Nanobody design against a Pseudomonadota acyl carrier protein

Target acyl carrier protein: MSEQQVFEHISTIVTRILSDKGQSPATLTPSTELLGGGVGIDSLDLAMLVRELEEVMGFDPFENGFIEFRTAGELAKLYVR

Starting nanobody, numbered sequentially: EVQLVESGGGLVQAGGSLRLSCAASGRSISDDIVGWFRQAPGKERTFVARISSSGGEIYYADSVKGRFTISRDNAKNTVYLQMNSLKPEDTAIYYCAAIHEKSFNPGLLYWGQGTQVTVSS

Predicted complex (target, then binder):
């Protein structure tokens, strides 16, 4: 799965998370910071996003420890094999 | 590093009330976001409510707004969900979850074991 395809999954999941909280959707770009970037998600939302990505992608890029990321694009890269 | 234990579930008639507690041990959750989620039989776990570490930001799912109230007592290391005007659709296992508010590390999200809420018509 390409980095762009992973990014599209991230965007879709974030939109649903915000909708479930009753918040307006946010537009993401690969450079958008996931926390503190005006998206409106918090650390709990981010943890749920990563959990859903593991289910979609079939593997956990953090299984051997945390890999730092800040932006949607950086997160997407962790799922590109 | 943190253990979360939910309590306060049970069987209640429609229109009744229950108060759930999420008690934390092993560390303080005073700097954590805490959320309540629920899972009905055969369905996926869904968001119910969350409260920021300060208590200043609170969000509810549309289906529970006006009926449920989330609160926290940091001195007791506990978060509460007051559930009023209960409906059969609220029947589920209720889970609390906690994560440090500034964490980028999803592996530090902790879940409780859940408490059953059953609302009879």
């Amino acid at each position: 799965m390409s980095e762009q395809q992973v990014f599209e999954h991230i965007s879709t999941i974030v939109t649903r998370i915000l909708s479930d909280k009753g918040q307006s959707p946010a537009t993401l770009t690969p450079s958008t910071e996931l926390l503190g970037g005006g998206v409106g998600i918090d650390s709990l939302d981010l943890a749920m996003l990563v959990r859903e990505l593991e289910e979609v992608m079939g593997f956990d890029p953090f299984e051997n420890g945390f890999i730092e990321f800040r932006t949607a694009g950086e997160l997407a890269k962790l799922y590109v094999r | 590093e943190v253990q979360l234990v939910e309590s306060g579930g049970g069987l209640v008639q429609a229109g009744g009330s229950l108060r759930l507690s999420c008690a934390a041990s092993g560390r303080s959750i005073s700097d954590d976001i805490v959320g309540w989620f629920r899972q009905a039989p055969g369905k996926e776990r869904t968001f119910v409510a969350r409260i920021s570490s300060s208590g200043g930001e609170i969000y509810y799912a549309d289906s529970v707004k006006g009926r449920f109230t989330i609160s926290r007592d940091n001195a007791k290391n506990t978060v509460y969900l007051q559930m009023n005007s209960l409906k059969p659709e609220d029947t589920a296992i209720y889970y609390c979850a906690a994560i440090h508010e500034k964490s980028f590390n999803p592996g530090l999200l902790y879940w409780g074991q859940g408490t059953q809420v059953t609302v009879s018509s």

Nothing here was measured: all structures and effects on binding are computed predictions.

Q: The first mutant combines F104L and N105L in CDR3. Phe104 rests against target Leu35, Leu46, Phe69 and Arg70, and Asn105 against target Phe66. What happens?

A: The predicted effect is negative, and the starting design remains the current lead. The mutant cannot be placed reliably on the target, and either replacement could be responsible.

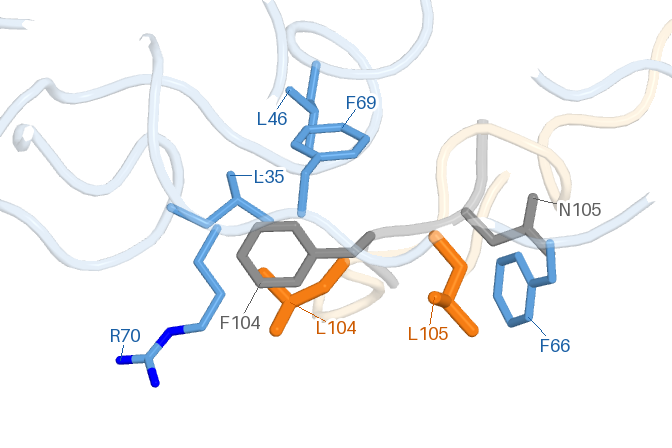
F104L and N105L near target Leu35, Leu46, Phe66, Phe69 and Arg70, with old side chains gray, new ones orange and target residues blue. These views use one predicted model apiece and draw its polar contacts as dashes; the text follows the consensus of the predictions, so the two can differ.

Q: Gly35 in CDR1 grazes target Leu44. What does G35R do?

A: It is expected to hurt greatly. No dependable binding mode emerges, probably because a long, charged side chain cannot fit beside the target's leucine.

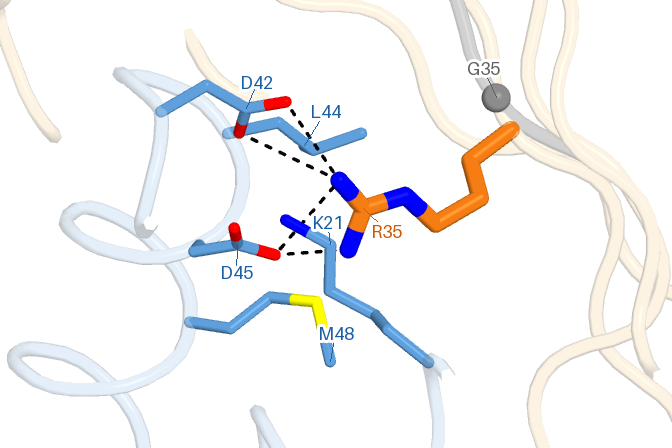
G35R near target Lys21, Asp42, Leu44, Asp45 and Met48.

Q: Arg50 in CDR2 forms a salt bridge with target Asp42, leans on target Leu44 and lies near the like-charged target Lys21. Ala97 in CDR3 just reaches that same leucine. How does R50G with A97K fare?

A: The mutant is predicted to bind far worse, and its placement is uncertain. Losing the salt bridge and putting a charge beside a hydrophobic residue are both plausible costs.

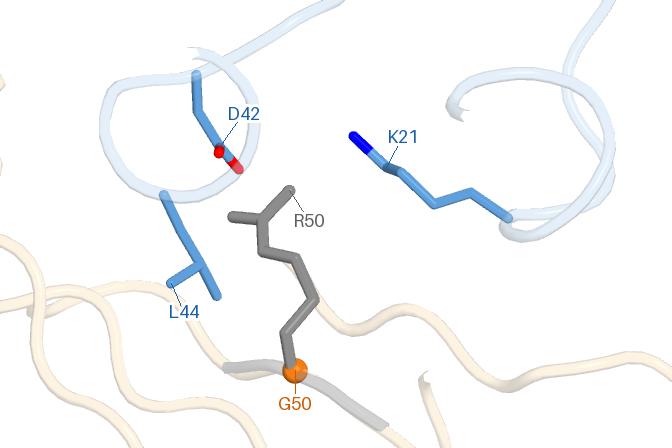
R50G, overlaid on the lead's pose, near target Lys21, Asp42 and Leu44.

Q: Ile33 in CDR1 lies against target Asp42 and Leu44. What follows from I33D?

A: The predicted effect is strongly negative, with no trustworthy complex. Aspartate probably gives up hydrophobic contact with the target's Leu44 while repelling its Asp42.

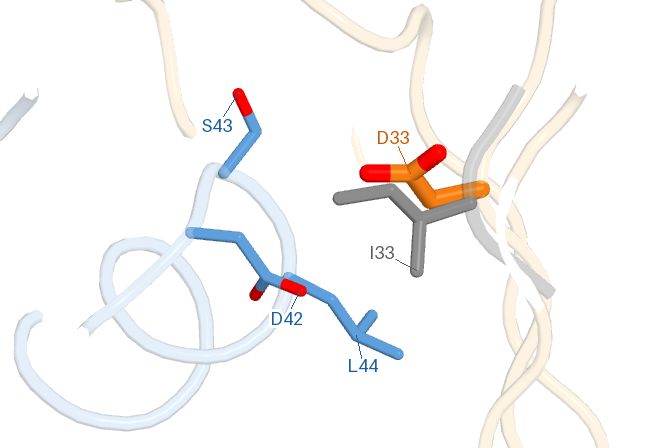
I33D near target Asp42, Ser43 and Leu44.

Q: R50W replaces the arginine paired with target Asp42, and K102Q changes a CDR3 lysine that brushes target Ser43. What is the result?

A: The pair underperforms badly in silico and finds no settled position. Tryptophan offers bulk but cannot form a salt bridge, a likely cost, although K102Q may contribute.

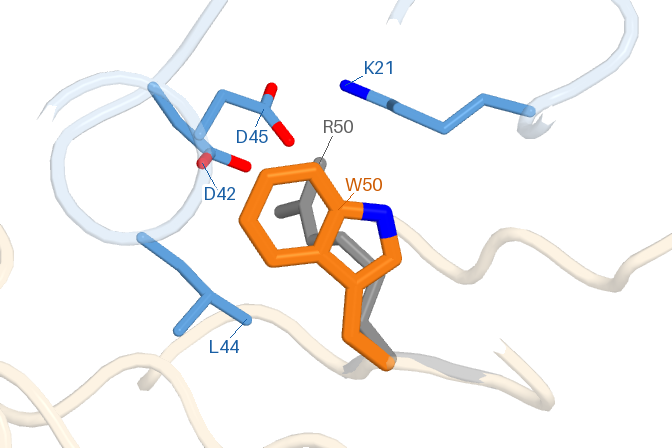
R50W, overlaid on the lead's pose, near target Lys21, Asp42, Leu44 and Asp45.

Q: Ile99 in CDR3 sits against target Ser43 and Leu44. How does I99R compare with the current lead?

A: It is predicted to bind much worse, and no reliable arrangement is found. A long, charged side chain seems ill suited to this close contact with the target's leucine.

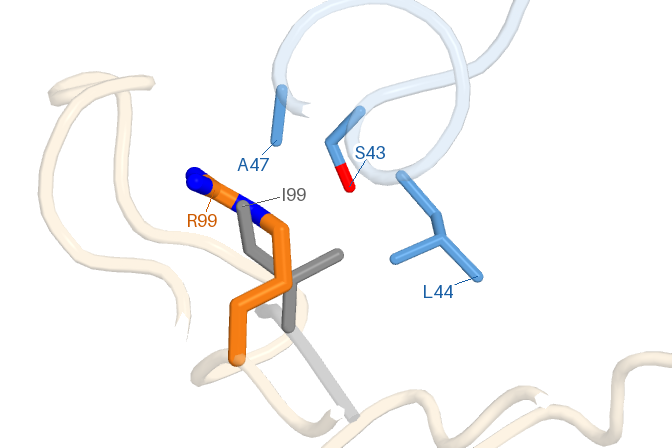
I99R near target Ser43, Leu44 and Ala47.

Q: What does F104L do alone, replacing the ring that meets target Leu35, Leu46, Phe69 and Arg70?

A: The predicted effect is roughly neutral, and the lead is unchanged. Leu104 keeps only the contact with target Leu35, so a smaller hydrophobic residue appears adequate. This suggests that the first mutant suffered from N105L or from the combination.

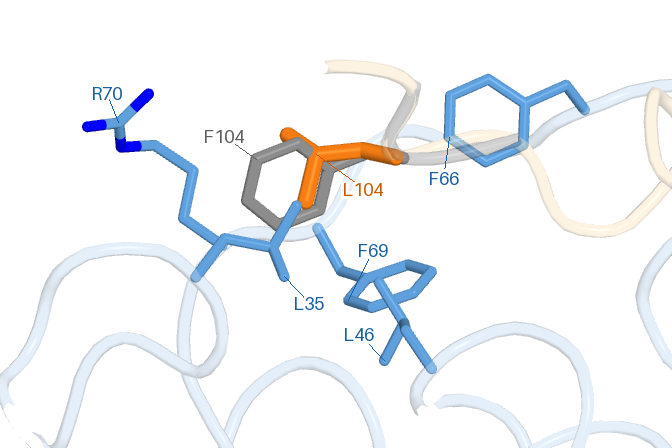
F104L near target Leu35, Leu46, Phe66, Phe69 and Arg70.

Q: Neither Ser53 in CDR2 nor Leu108 in CDR3 is in steady contact with the target. What comes of S53G with L108D?

A: The mutant is predicted to bind better and becomes the current lead. The new residues make no lasting target contact either, so contacts do not explain the gain, and neither replacement can be credited alone.

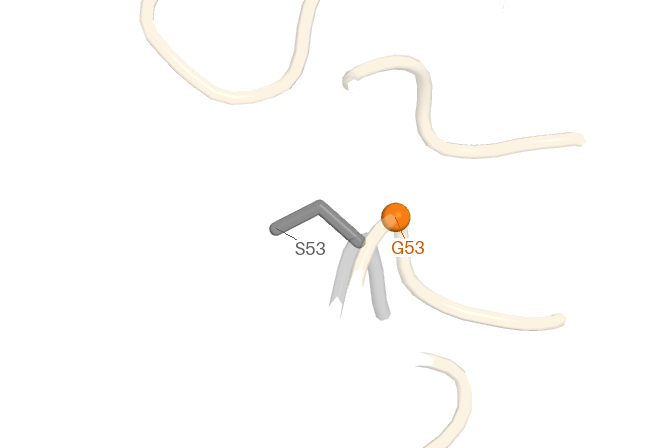
S53G, with no target residue close enough to be drawn.

Q: In this lead, Arg50 forms salt bridges with both Asp42 and Asp45 of the target, and Asn105 still meets target Phe66. What about R50I with N105W?

A: Together they are expected to hurt severely, and the docking becomes uncertain. Every mutant lacking Arg50 has fared poorly, which suggests its charge matters, but each carried a second replacement. Here tryptophan may also crowd the target's Phe66.

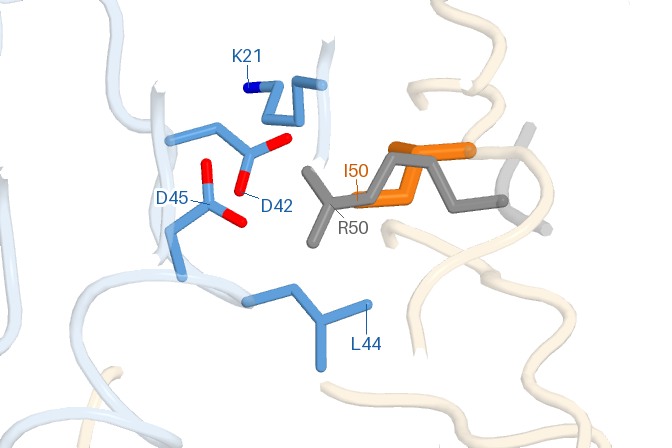
R50I near target Lys21, Asp42, Leu44 and Asp45.

Q: Ile33 touches target Asp42 and Leu44, while Ile99 touches target Ser43 and Leu44. What happens with I33T and I99T together?

A: The predicted effect is large and negative, leaving no credible pose. Threonine is branched like isoleucine but smaller and more polar, so the pair probably covers the target's Leu44 less well.

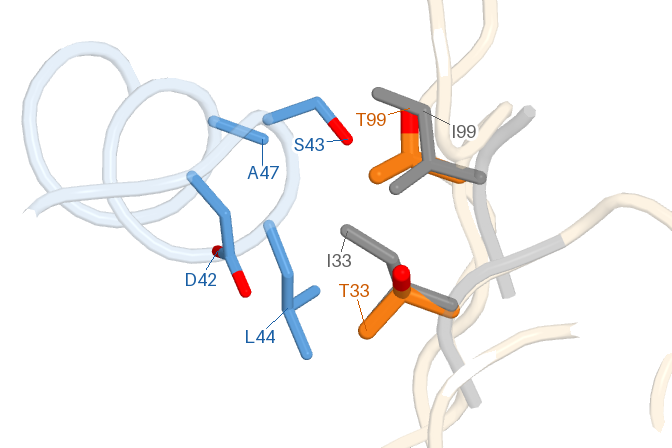
I99T and I33T near target Asp42, Ser43, Leu44 and Ala47.

Q: In the current lead, CDR3 residues Lys102 and Gly107 have no persistent target contact. How does K102R with G107N perform?

A: It outperforms the lead in silico and takes its place. Arg102 lightly touches target Ser43, and Asn107 hydrogen-bonds to the backbone of target Phe62. That bond may anchor the loop, though the two replacements are not tested separately.

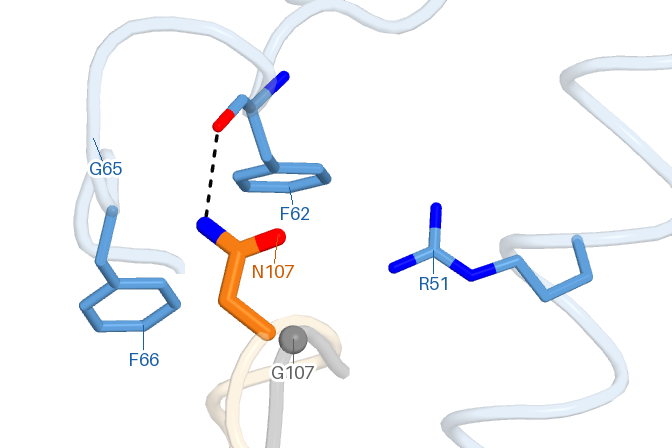
G107N near target Arg51, Phe62, Gly65 and Phe66.

Q: Glu101 in CDR3 makes a backbone hydrogen bond to target Ser43. What is the effect of E101T?

A: The mutant is predicted to bind far worse. Thr101 loses steady contact, and the binder's Ser103 also loses its bond to target Ser43. Phe104 leaves target Arg70 and gains target Ser43 and Ala47. The side chain at 101 may help shape the loop so that its backbone can bond.

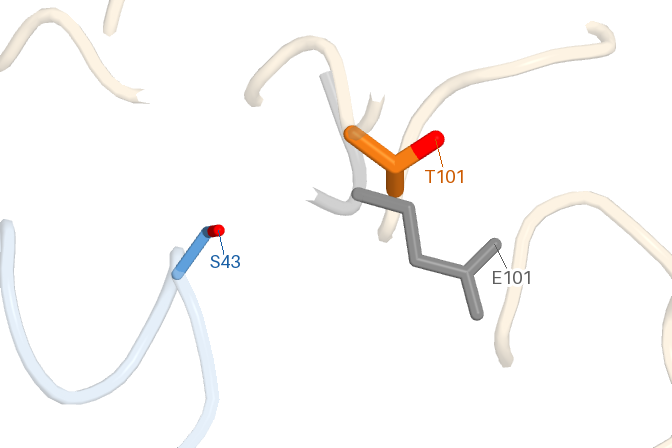
E101T near target Ser43.

Q: Ile99 contacts target Ser43 and Leu44, and Ser103 in CDR3 has a backbone hydrogen bond to that serine. How do I99L and S103N fare together?

A: They underperform in silico. Leu99 keeps the same partners, but Asn103 has no stable contact. Phe104 trades target Leu35 and Arg70 for target Ser43, while the binder's Phe47 and Arg50 settle against target Lys21 and Asp42, respectively. The loop seems to reseat less favorably, through either replacement or both.

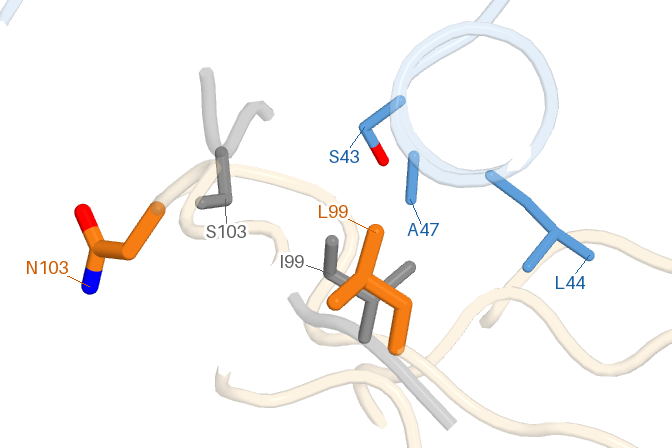
I99L and S103N near target Ser43, Leu44 and Ala47.

Q: Gly35 only skims target Leu44, and Leu109 in CDR3 rests on target Ala47. What does G35K with L109F give?

A: A strongly negative predicted effect, with no well-defined complex. Lysine probably crowds position 35 as arginine seemed to, and the larger ring at 109 may add to the problem.

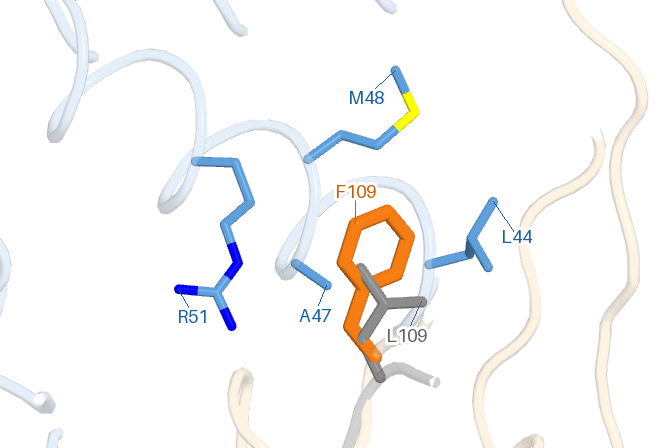
L109F near target Leu44, Ala47, Met48 and Arg51.

Q: I33L changes the isoleucine against target Asp42 and Leu44, and N105K changes the asparagine against target Phe66. What is the outcome?

A: This combination is expected to hurt a great deal, and the binder cannot be positioned with confidence. Leucine keeps the hydrophobic character, so the cause may be its different shape, the new charge at 105, or both.

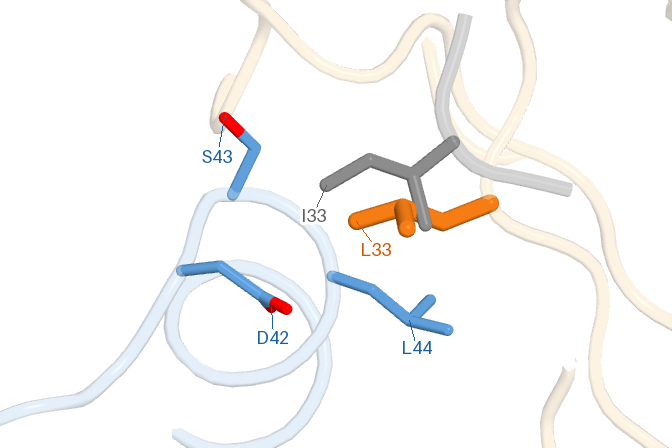
I33L near target Asp42, Ser43 and Leu44.

Q: I33Y alters the same contact with target Asp42 and Leu44, while E101Q replaces the glutamate whose backbone bonds to target Ser43. How does this mutant do?

A: It is predicted to bind worse. Tyr33 keeps target Asp42 but loses target Leu44. Gln101 only grazes target Ser43, and the bond from Ser103 disappears too. Poorer cover of the leucine and looser hold on the serine could each contribute.

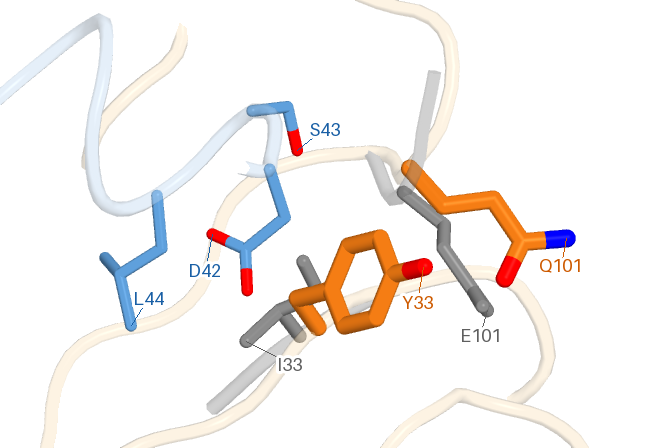
I33Y and E101Q near target Asp42, Ser43 and Leu44.

Q: Ser103 bonds through its backbone to target Ser43, and Asn107 bonds to the backbone of target Phe62. What follows from S103R with N107G?

A: The mutant underperforms by a wide margin in silico. Neither new residue holds a target contact. The binder's His100 gains a backbone bond to target Ser43, and Phe104 exchanges target Arg70 for target Ser43 and Ala47. Losing the Asn107 bond is a plausible cost, but arginine at 103 may matter too.

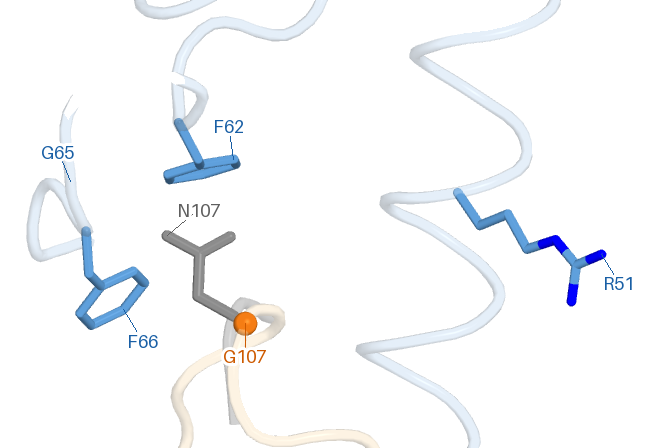
N107G near target Arg51, Phe62, Gly65 and Phe66.

Q: What does S103D do alone to the lead, where Ser103 has its backbone bond to target Ser43?

A: The predicted effect is positive, and this mutant becomes the current lead. Asp103 has no steady target contact, so that bond appears dispensable. Phe104 again swaps target Arg70 for target Ser43 and Ala47, but poorer mutants show the same shift, so the contacts leave the gain unexplained.

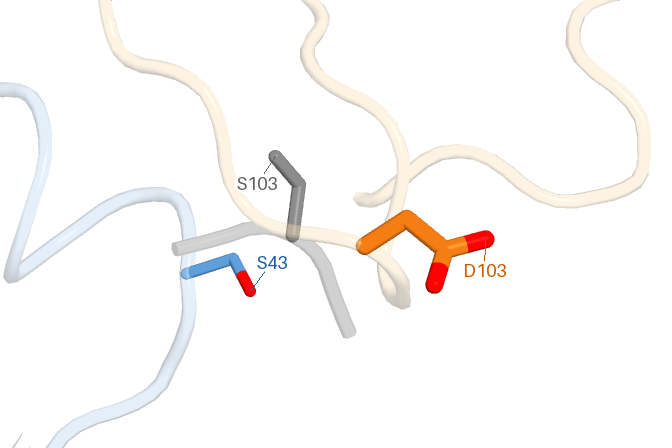
S103D near target Ser43.

Q: Leu109 lies against target Ala47. What does L109R do?

A: It is expected to hurt sharply, and the lead stands. No convincing pose remains. Arginine probably suits this small hydrophobic patch poorly and may be repelled by target Arg51 nearby.

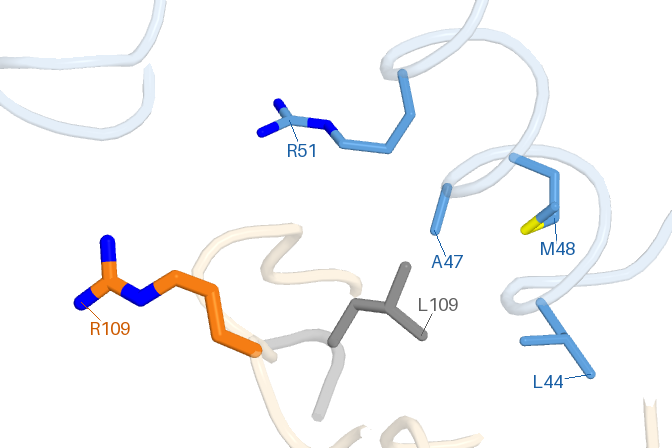
L109R, overlaid on the lead's pose, near target Leu44, Ala47, Met48 and Arg51.

The best design carries S53G, K102R, S103D, G107N and L108D. It is predicted to bind far better than the starting nanobody, with moderate confidence in the modelled interface.

Final design: EVQLVESGGGLVQAGGSLRLSCAASGRSISDDIVGWFRQAPGKERTFVARISGSGGEIYYADSVKGRFTISRDNAKNTVYLQMNSLKPEDTAIYYCAAIHERDFNPNDLYWGQGTQVTVSS

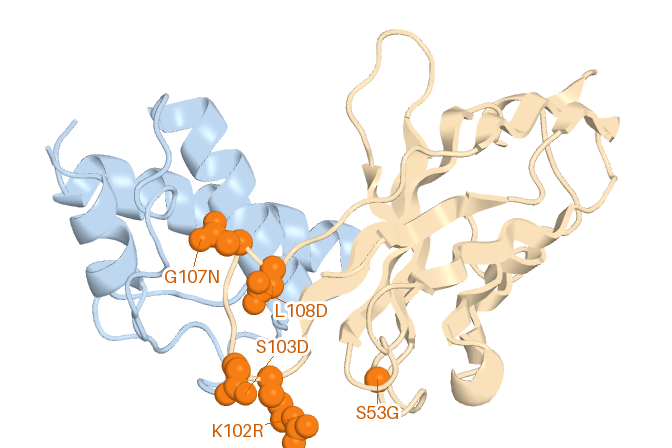
The final complex, with the target pale blue, the binder pale orange and side chains that differ from the start as orange spheres.

The predictions favor hydrophobic cover for target Leu44, with isoleucine at binder positions 33 and 99 and glycine left at 35. They favor Arg50 opposite target Asp42 and Asp45, and Glu101 with its backbone bond to target Ser43. Along CDR3, position 104 suits phenylalanine or leucine, Asn105 and Pro106 meet target Phe66, Asn107 reaches the backbone of target Phe62, and Leu109 covers target Ala47. Framework Phe37 and Trp111, never varied, lie against target Met48.

The predicted gains all come from positions that had little or no side-chain contact with the target, including aspartate at 103. The predictions argue against adding charge at binder positions 33, 35, 99 or 109 and against threonine at 101. Less directly, since only paired replacements tested it, they also discourage giving up Arg50 or Asn105.